# Exploring a minibinder against an ArsR family regulator

The target is a bacterial DNA-binding transcriptional regulator of the ArsR family.

Target sequence: MSEPFQELANLDKLVHEPARLAITAALESCREADFLYLQRVTGLSPGNLSSHLTKLENGGIVQVRKELAGKRTETWIQLTAKGRAAVMEHWRRLERLRPRGGPDRPST

Starting binder sequence: SEEERREAQRIARRWRNIYLRRASRLQRALDENFAGHVRMDEKHREILRRIIEGFRELAEYLYEEYLKEADQ

The predicted pose of the binder on its target:
Amino acid sequence: MSEPFQELANLDKLVHEPARLAITAALESCREADFLYLQRVTGLSPGNLSSHLTKLENGGIVQVRKELAGKRTETWIQLTAKGRAAVMEHWRRLERLRPRGGPDRPST
Amino acid sequence: SEEERREAQRIARRWRNIYLRRASRLQRALDENFAGHVRMDEKHREILRRIIEGFRELAEYLYEEYLKEADQ
């Protein structure tokens, strides 16, 4: 078994929730976002997005904040500190797939 | 083996498509500036650009490493 195949197989095992990674990546790049924004940038159905957000909130990865805007209540989602750390670790794992070496640095 | 190579190609094609689709959706968010639905300053826009590039780089890595020979 070649090493590149094993690395790809390991990636598939380590990334179990593509929707969860899509949601957290979107939240990493903003201070907070509402449900419509997340639906638009992830492409998830409303029910699927809501289900994943509940799981992420229960896991302490995101938090939900209510804000009054006139007569309406707006719901805003943001990453927690735990969520930011988890996303950074996932990116570090993904970076291991990229080639790192160029020509040898120290020679003989 | 040939069986392992075909499976690696299937996995790589699936994830390449996922990463490209994520980059495309995030690029649209950057281009359309969803004021009122997201709170993002210029520092956050820089992060978004790097995330988009990150997904595109991953997709290209998978193509070059696993798919280029199969598609030629």

All structures and binding outcomes here are computed predictions, and none has been measured.

## 1. Ile11 to Gln

Q: What happens when we mutate Ile11 to Gln in the binder's first helix?

A: The variant is far less likely to bind, by the model, so the starting design remains the running best. Ile11 rests against target Leu8 and Asp12, whereas with Gln the binder cannot be placed reliably. A polar amide may be a poor partner for the target's leucine.

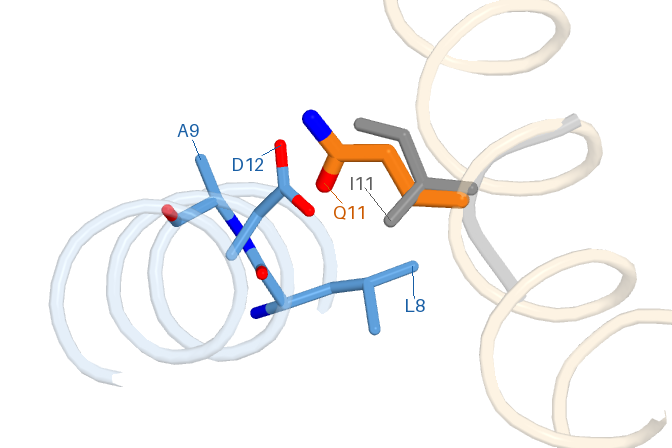
Ile11 (gray) to Gln (orange), with the variant laid onto the earlier design's pose and target Leu8, Ala9 and Asp12 in blue. Only one of the repeated predictions is pictured each time, with dashes for its possible hydrogen bonds; a bond that most other predictions lack is treated as absent in the text.

## 2. Tyr66 to Ile

Q: How does Tyr66 to Ile fare in the binder's second helix?

A: It comes out behind in the prediction, and Tyr stays. Tyr66 touches target Pro4 and Leu8 and hydrogen bonds to the Pro4 backbone. Ile keeps Leu8 and reaches target Phe5, but has no hydroxyl to donate. Losing the hold on Pro4 may be the cost.

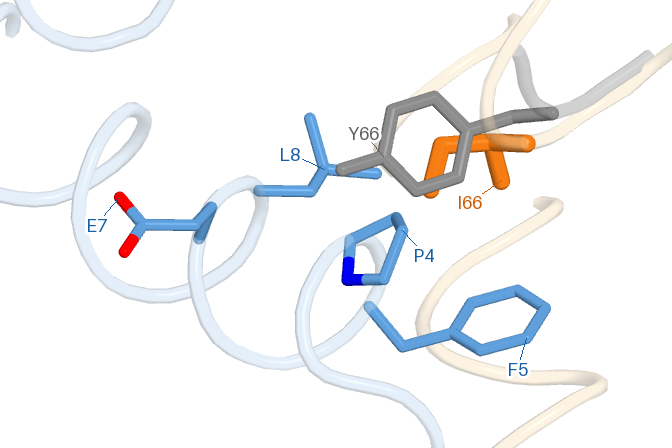
Tyr66 to Ile, beside target Pro4, Phe5 and Leu8.

## 3. Leu48 to Met

Q: Leu48 to Met keeps a second-helix position hydrophobic. What does it do to the binder?

A: It is predicted to be strongly deleterious and is dropped. Both side chains meet target Ser29. Elsewhere, binder Trp15 loses target Val15, and target Trp91 trades binder Ile51 for Leu58, while other contacts form. The longer, flexible Met may shift how the helices sit.

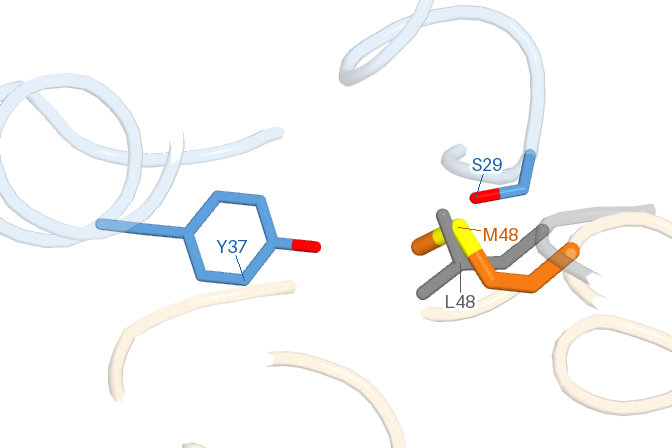
Leu48 to Met, with target Ser29 and Tyr37.

## 4. Phe34 to Asn

Q: In the loop between the binder's helices, what follows from Phe34 to Asn?

A: The mutation is predicted to be neutral, and the running best keeps Phe. The ring lies against target Tyr37 and Arg40. Asn still meets Tyr37 and hydrogen bonds to Arg40, so a polar interaction plausibly makes up for the lost aromatic surface.

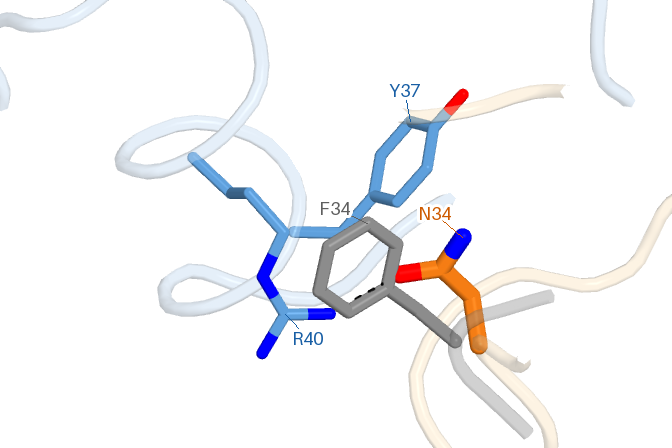
Phe34 to Asn, next to target Tyr37 and Arg40.

## 5. Leu48 to Val

Q: Back in the binder's second helix, what about Leu48 to Val?

A: This variant is expected to be a much weaker binder and is set aside. Leu contacts target Ser29, but Val yields no trustworthy arrangement of the complex to compare. Together with the Met result, this suggests that the position needs leucine's particular shape as well as its hydrophobicity.

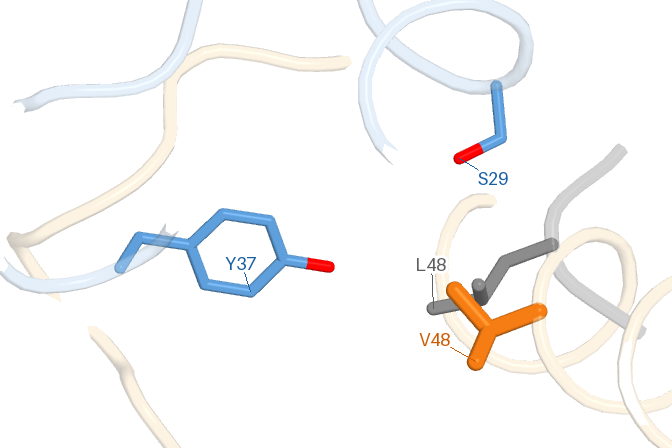
Leu48 to Val, with target Ser29 and Tyr37.

## 6. Met40 to Arg

Q: Met40 to Arg adds a charge to the binder's loop. What is the result?

A: It is computed to be unfavorable, so Met stays. Met40 nestles against target Cys30, while Arg only grazes target Ser29, Cys30 and Arg31. Binder Asp41 and His44 gain hydrogen bonds to Ser29, but His44 loses its packing against Cys30 and Arg31. The new bonds apparently cannot replace that close fit.

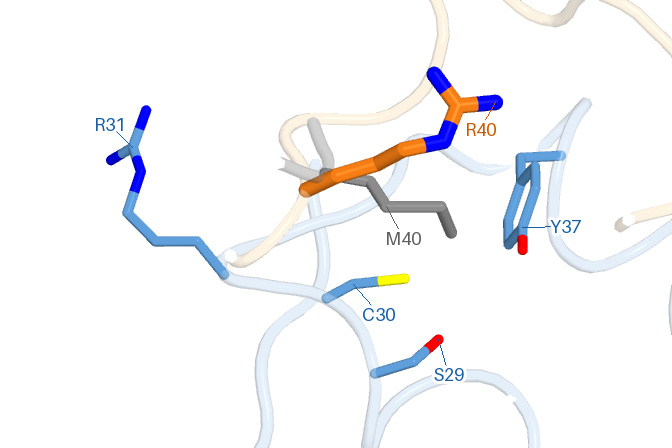
Met40 to Arg, near target Ser29, Cys30 and Arg31.

## 7. Arg22 to Lys

Q: How does the binder respond to Arg22 to Lys in its first helix?

A: The variant falls far behind in the prediction and is not kept. Both residues touch target Ala22 and hydrogen bond to the backbone of target Pro18. Lys shifts its packing from Pro18 to target Leu21, and binder Ile18 picks up Pro18. With charge and hydrogen bond preserved, these contacts do not explain so large a loss.

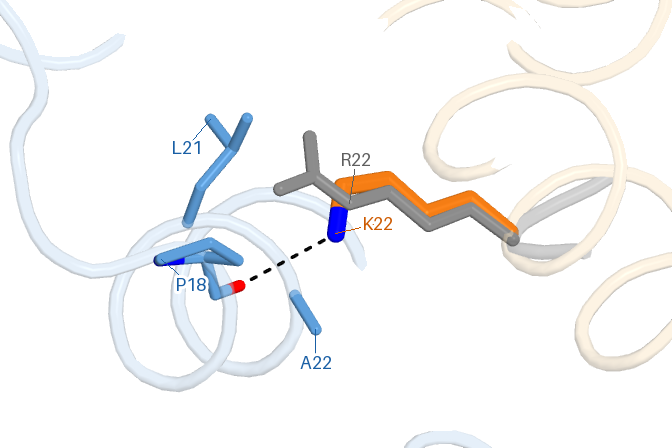
Arg22 to Lys, alongside target Pro18, Leu21 and Ala22.

## 8. Ala8 to Asn

Q: Near the binder's N terminus, what does Ala8 to Asn do?

A: Binding is about equally likely, by the model, and Ala is retained. Either residue contacts target Phe5. Binder Ile11 gains Phe5 and binder Trp15 gains target His16, while binder Tyr66 loses its hydrogen bond to target Pro4. These changes may roughly cancel.

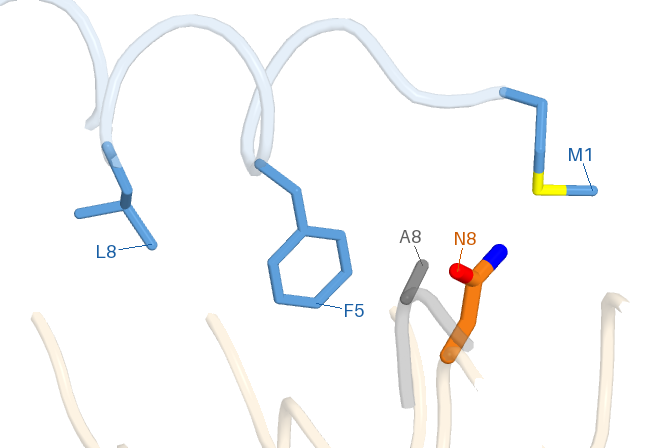
Ala8 to Asn, with target Met1, Phe5 and Leu8.

## 9. Tyr61 to Phe

Q: Tyr61 to Phe removes a hydroxyl from the binder's second helix. What follows?

A: The variant is expected to be a much stronger binder and becomes the running best. Tyr touches target Leu97, and Phe adds target Arg98, which binder Leu58 now also reaches. Farther away, binder Ile18 replaces Arg22 against target Pro18, and binder Arg28 hydrogen bonds to the backbone of target Arg40. The gain may reflect this wider resettling as much as the less polar ring.

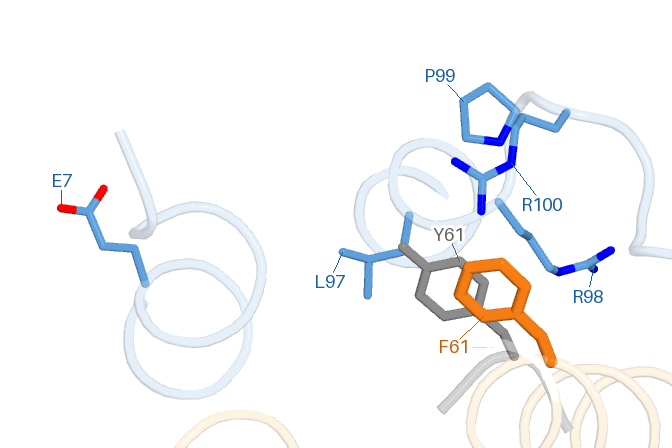
Tyr61 to Phe, beside target Leu97, Arg98 and Pro99.

## 10. Phe34 to Met

Q: With Phe61 now in the binder, how does the loop mutation Phe34 to Met fare?

A: It is predicted to be deleterious, and Phe34 stays. Met touches the same target residues, Tyr37 and Arg40, but the new contacts of binder Ile18 and Arg28 disappear. Perhaps Met falls short because it offers neither the flat face of Phe nor the hydrogen bond of Asn.

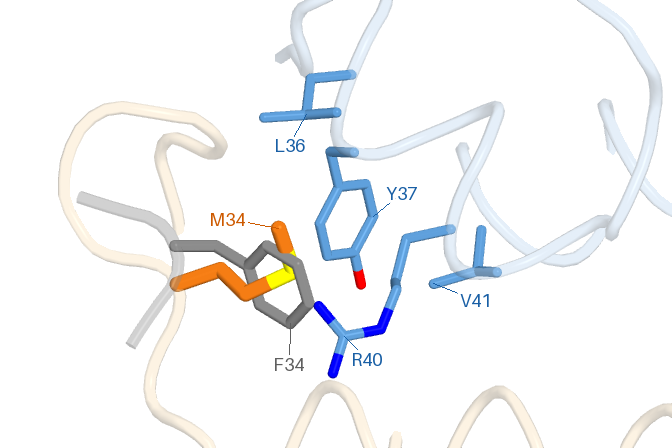
Phe34 to Met, among target Leu36, Tyr37, Arg40 and Val41.

## 11. Leu26 to Phe

Q: What is the effect of Leu26 to Phe, late in the binder's first helix?

A: The mutation is computed to be highly unfavorable and is discarded. Leu26 sits against target Ala26 and Val41, and Phe extends to target Ala25 too. However, binder Ile18, Arg25 and Arg28 lose contacts with target Pro18, Thr42 and Arg40, respectively. The bulkier ring probably nudges this helix out of place.

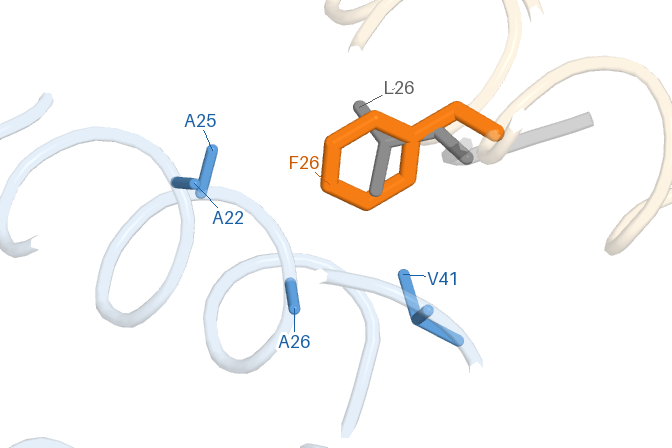
Leu26 to Phe, with target Ala25, Ala26 and Val41.

## 12. Leu58 to Phe

Q: And the same exchange in the binder's second helix, Leu58 to Phe?

A: By the model, this variant is less likely to bind, so Leu remains. Phe keeps target Leu94 and Arg98 and adds target Leu11 and Leu97. Yet binder Arg25 and Arg28 again lose target Thr42 and Arg40, suggesting that extra bulk here disturbs the fit elsewhere.

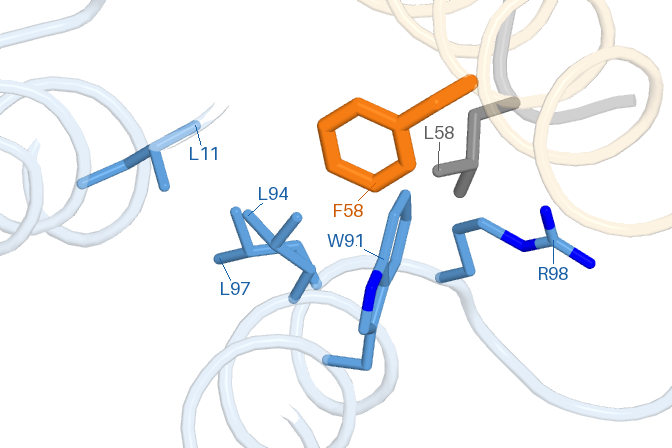
Leu58 to Phe, among target Leu11, Leu94, Leu97 and Arg98.

## 13. Leu62 to Phe

Q: One turn farther along that binder helix, what does Leu62 to Phe bring?

A: It comes out far behind in the prediction and is dropped. Leu62 has no lasting contact with the target, while Phe reaches target Leu8. Despite other new contacts, binder Leu58 loses target Arg98 and binder Arg28 loses its hydrogen bond. Making room for the ring may distort the surrounding packing.

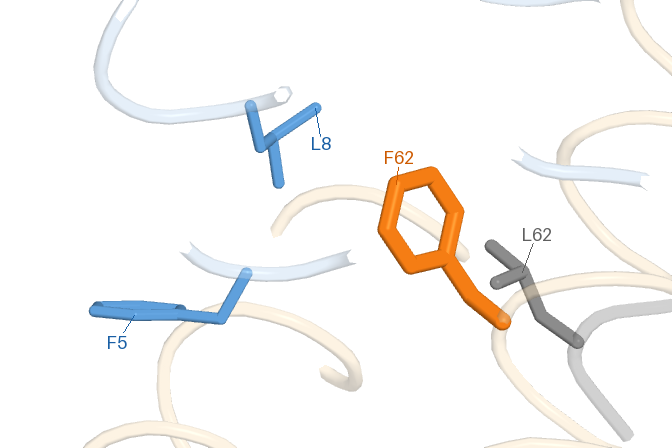
Leu62 to Phe, near target Phe5 and Leu8.

## 14. Glu65 to Arg

Q: Glu65 to Arg reverses a charge near the binder's C terminus. How does it fare?

A: A much weaker binder is expected, and Glu stays. Glu65 forms a salt bridge with target Arg100, whereas Arg pairs with target Glu7. The bridges appear not to be interchangeable, possibly because the original secures the target segment that binder Leu58 and Phe61 also contact. Binder Arg28 loses its hydrogen bond as well.

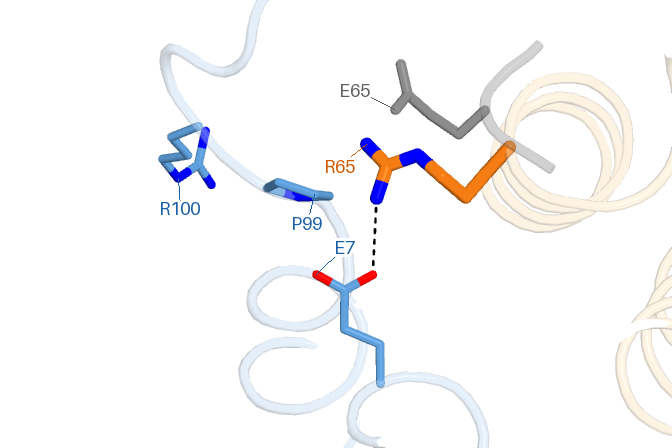
Glu65 to Arg, with target Glu7, Pro99 and Arg100.

## 15. Glu4 to Ala

Q: What comes of Glu4 to Ala at the start of the binder's first helix?

A: It is computed to be unfavorable and is not carried forward. Neither Glu4 in the running best nor its replacement touches the target consistently. Binder Arg22 regains its hydrogen bond to target Pro18, but the contacts offer no clear reason for the decline.

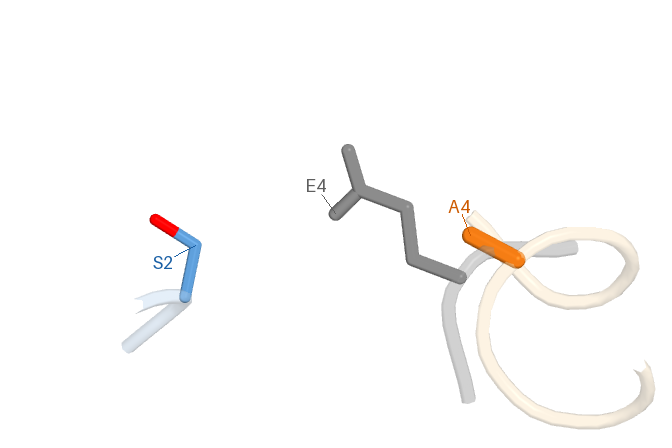
Glu4 to Ala, shown with target Ser2.

## 16. Arg22 to Ile

Q: Arg22 to Ile removes a charge from the binder's first helix. What is the result?

A: The mutation is predicted to be beneficial and joins the running best. Arg22, by this stage, touches target Ala22 and hydrogen bonds to the backbone of target Thr42. Ile gives up that bond and lies against target Leu21 and Ala22. Lys also reaches that pair, in the earlier background, so the advantage may lie in covering it with a compact, uncharged side chain. Binder Trp15 and Tyr66 gain target His16 and Phe5, respectively, while binder Arg39 loses its salt bridge to target Glu67.

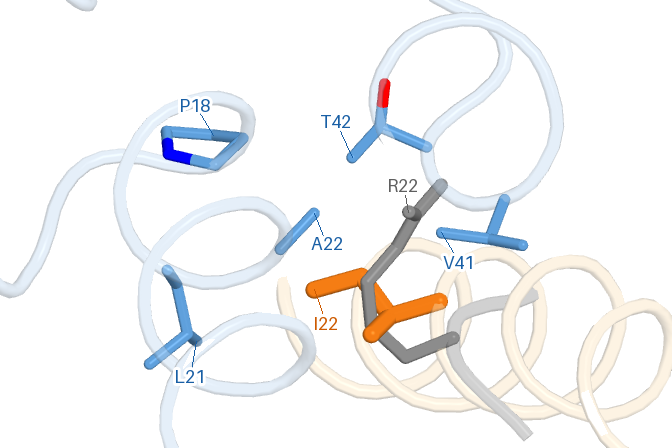
Arg22 to Ile, alongside target Leu21, Ala22 and Thr42.

## 17. Phe61 to Tyr

Q: With Ile22 in the binder, what happens when Phe61 to Tyr restores the hydroxyl?

A: The designs come out about level in the prediction, and Phe is kept. Both rings contact target Leu97, Arg98 and Pro99, and Tyr adds a hydrogen bond to the Leu97 backbone. The hydroxyl is tolerated here, so the earlier advantage of Phe probably depends on the surrounding design.

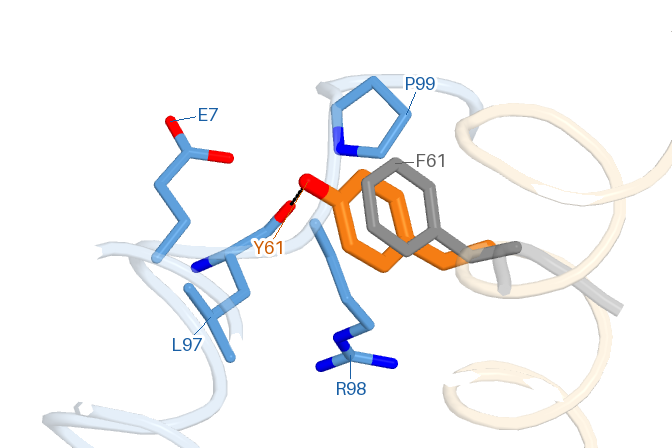
Phe61 to Tyr, beside target Leu97, Arg98 and Pro99.

## 18. Ile18 to Val

Q: Ile18 to Val shortens a side chain in the binder's first helix. What follows?

A: The predicted effect is neutral, and Ile remains. Both branched, nonpolar residues meet target Pro18, so the extra carbon of Ile seems to contribute little.

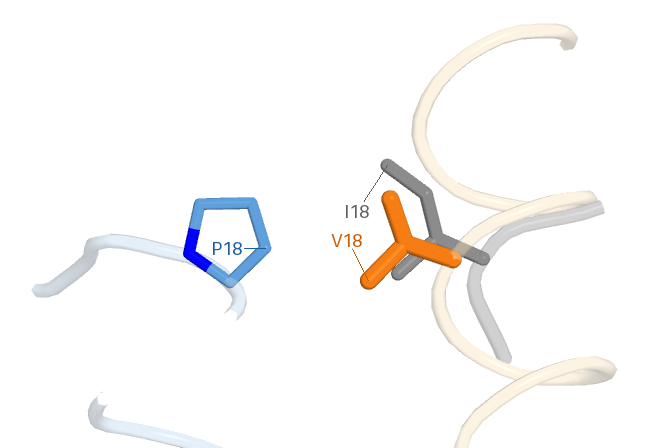
Ile18 to Val, next to target Pro18.

## 19. Arg25 to Ser

Q: How does Arg25 to Ser fare in the same binder helix?

A: The variant is about as likely to bind, by the model, and Arg stays. Arg25 lies along target Thr42 and Gly43, while Ser reaches only Thr42. Binder His44 loses its hydrogen bond to target Arg31, but binder Ala29 and Glu57 gain target Val41 and Arg98. Neither length nor charge appears essential here.

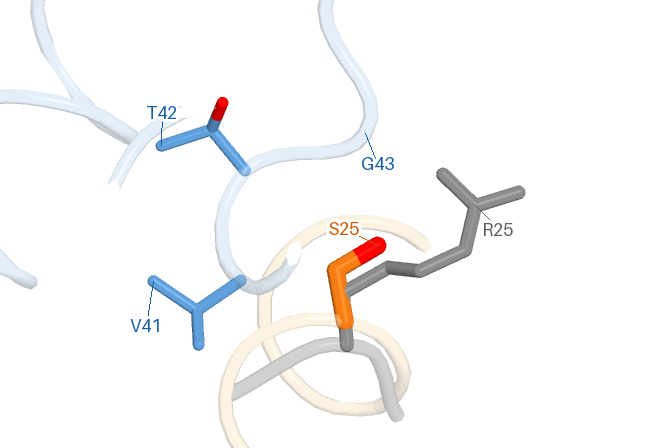
Arg25 to Ser, with target Val41, Thr42 and Gly43.

## The resulting design and its lessons

The overall best carries Tyr61 to Phe and Arg22 to Ile. It comes out far ahead of the start in the prediction, with a confidently modelled interface.

Final binder sequence: SEEERREAQRIARRWRNIYLRIASRLQRALDENFAGHVRMDEKHREILRRIIEGFRELAEFLYEEYLKEADQ

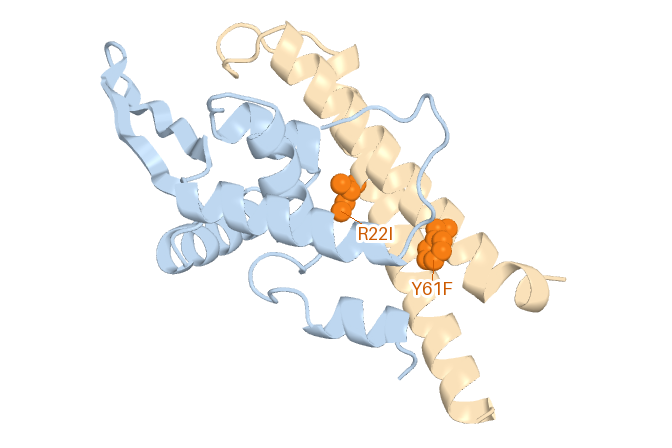
The whole final complex, with the target pale blue, the binder pale orange and the side chains that differ from the start as orange spheres.

The predictions favor well-fitted, largely nonpolar packing along both binder helices. In the first, that means Ile11 near target Phe5, Ile or Val at 18 against target Pro18, Ile22 over target Leu21 and Ala22, and Leu26 against target Ala26. In the second, they favor Leu48 at target Ser29, Leu58 at target Leu94, and Tyr66 at target Pro4. Binder position 61 accepts Phe or Tyr along target Leu97 to Pro99 once Ile22 is present, and Glu is strongly preferred to Arg at 65.

In the binder's loop, the predictions favor Met40 against target Cys30, and Phe at 34 beside target Tyr37 and Arg40, with hydrogen-bonding Asn comparable in the starting design. Binder His37 and Arg39 pair their backbones with the target's, at Asp34 and at Arg31 and Glu32, though no variant tests them.

Binder positions 8 and 25 tolerate the small polar residues tried. The changes to avoid in the binder, by the model, are Phe at 26, 58 or 62, Met or Val at 48, Gln at 11, Lys at 22, Arg at 40 or 65, Met at 34, Ile at 66 and Ala at 4. Above all, the predictions favor side chains that fit the existing interface over larger ones that simply touch more of the target.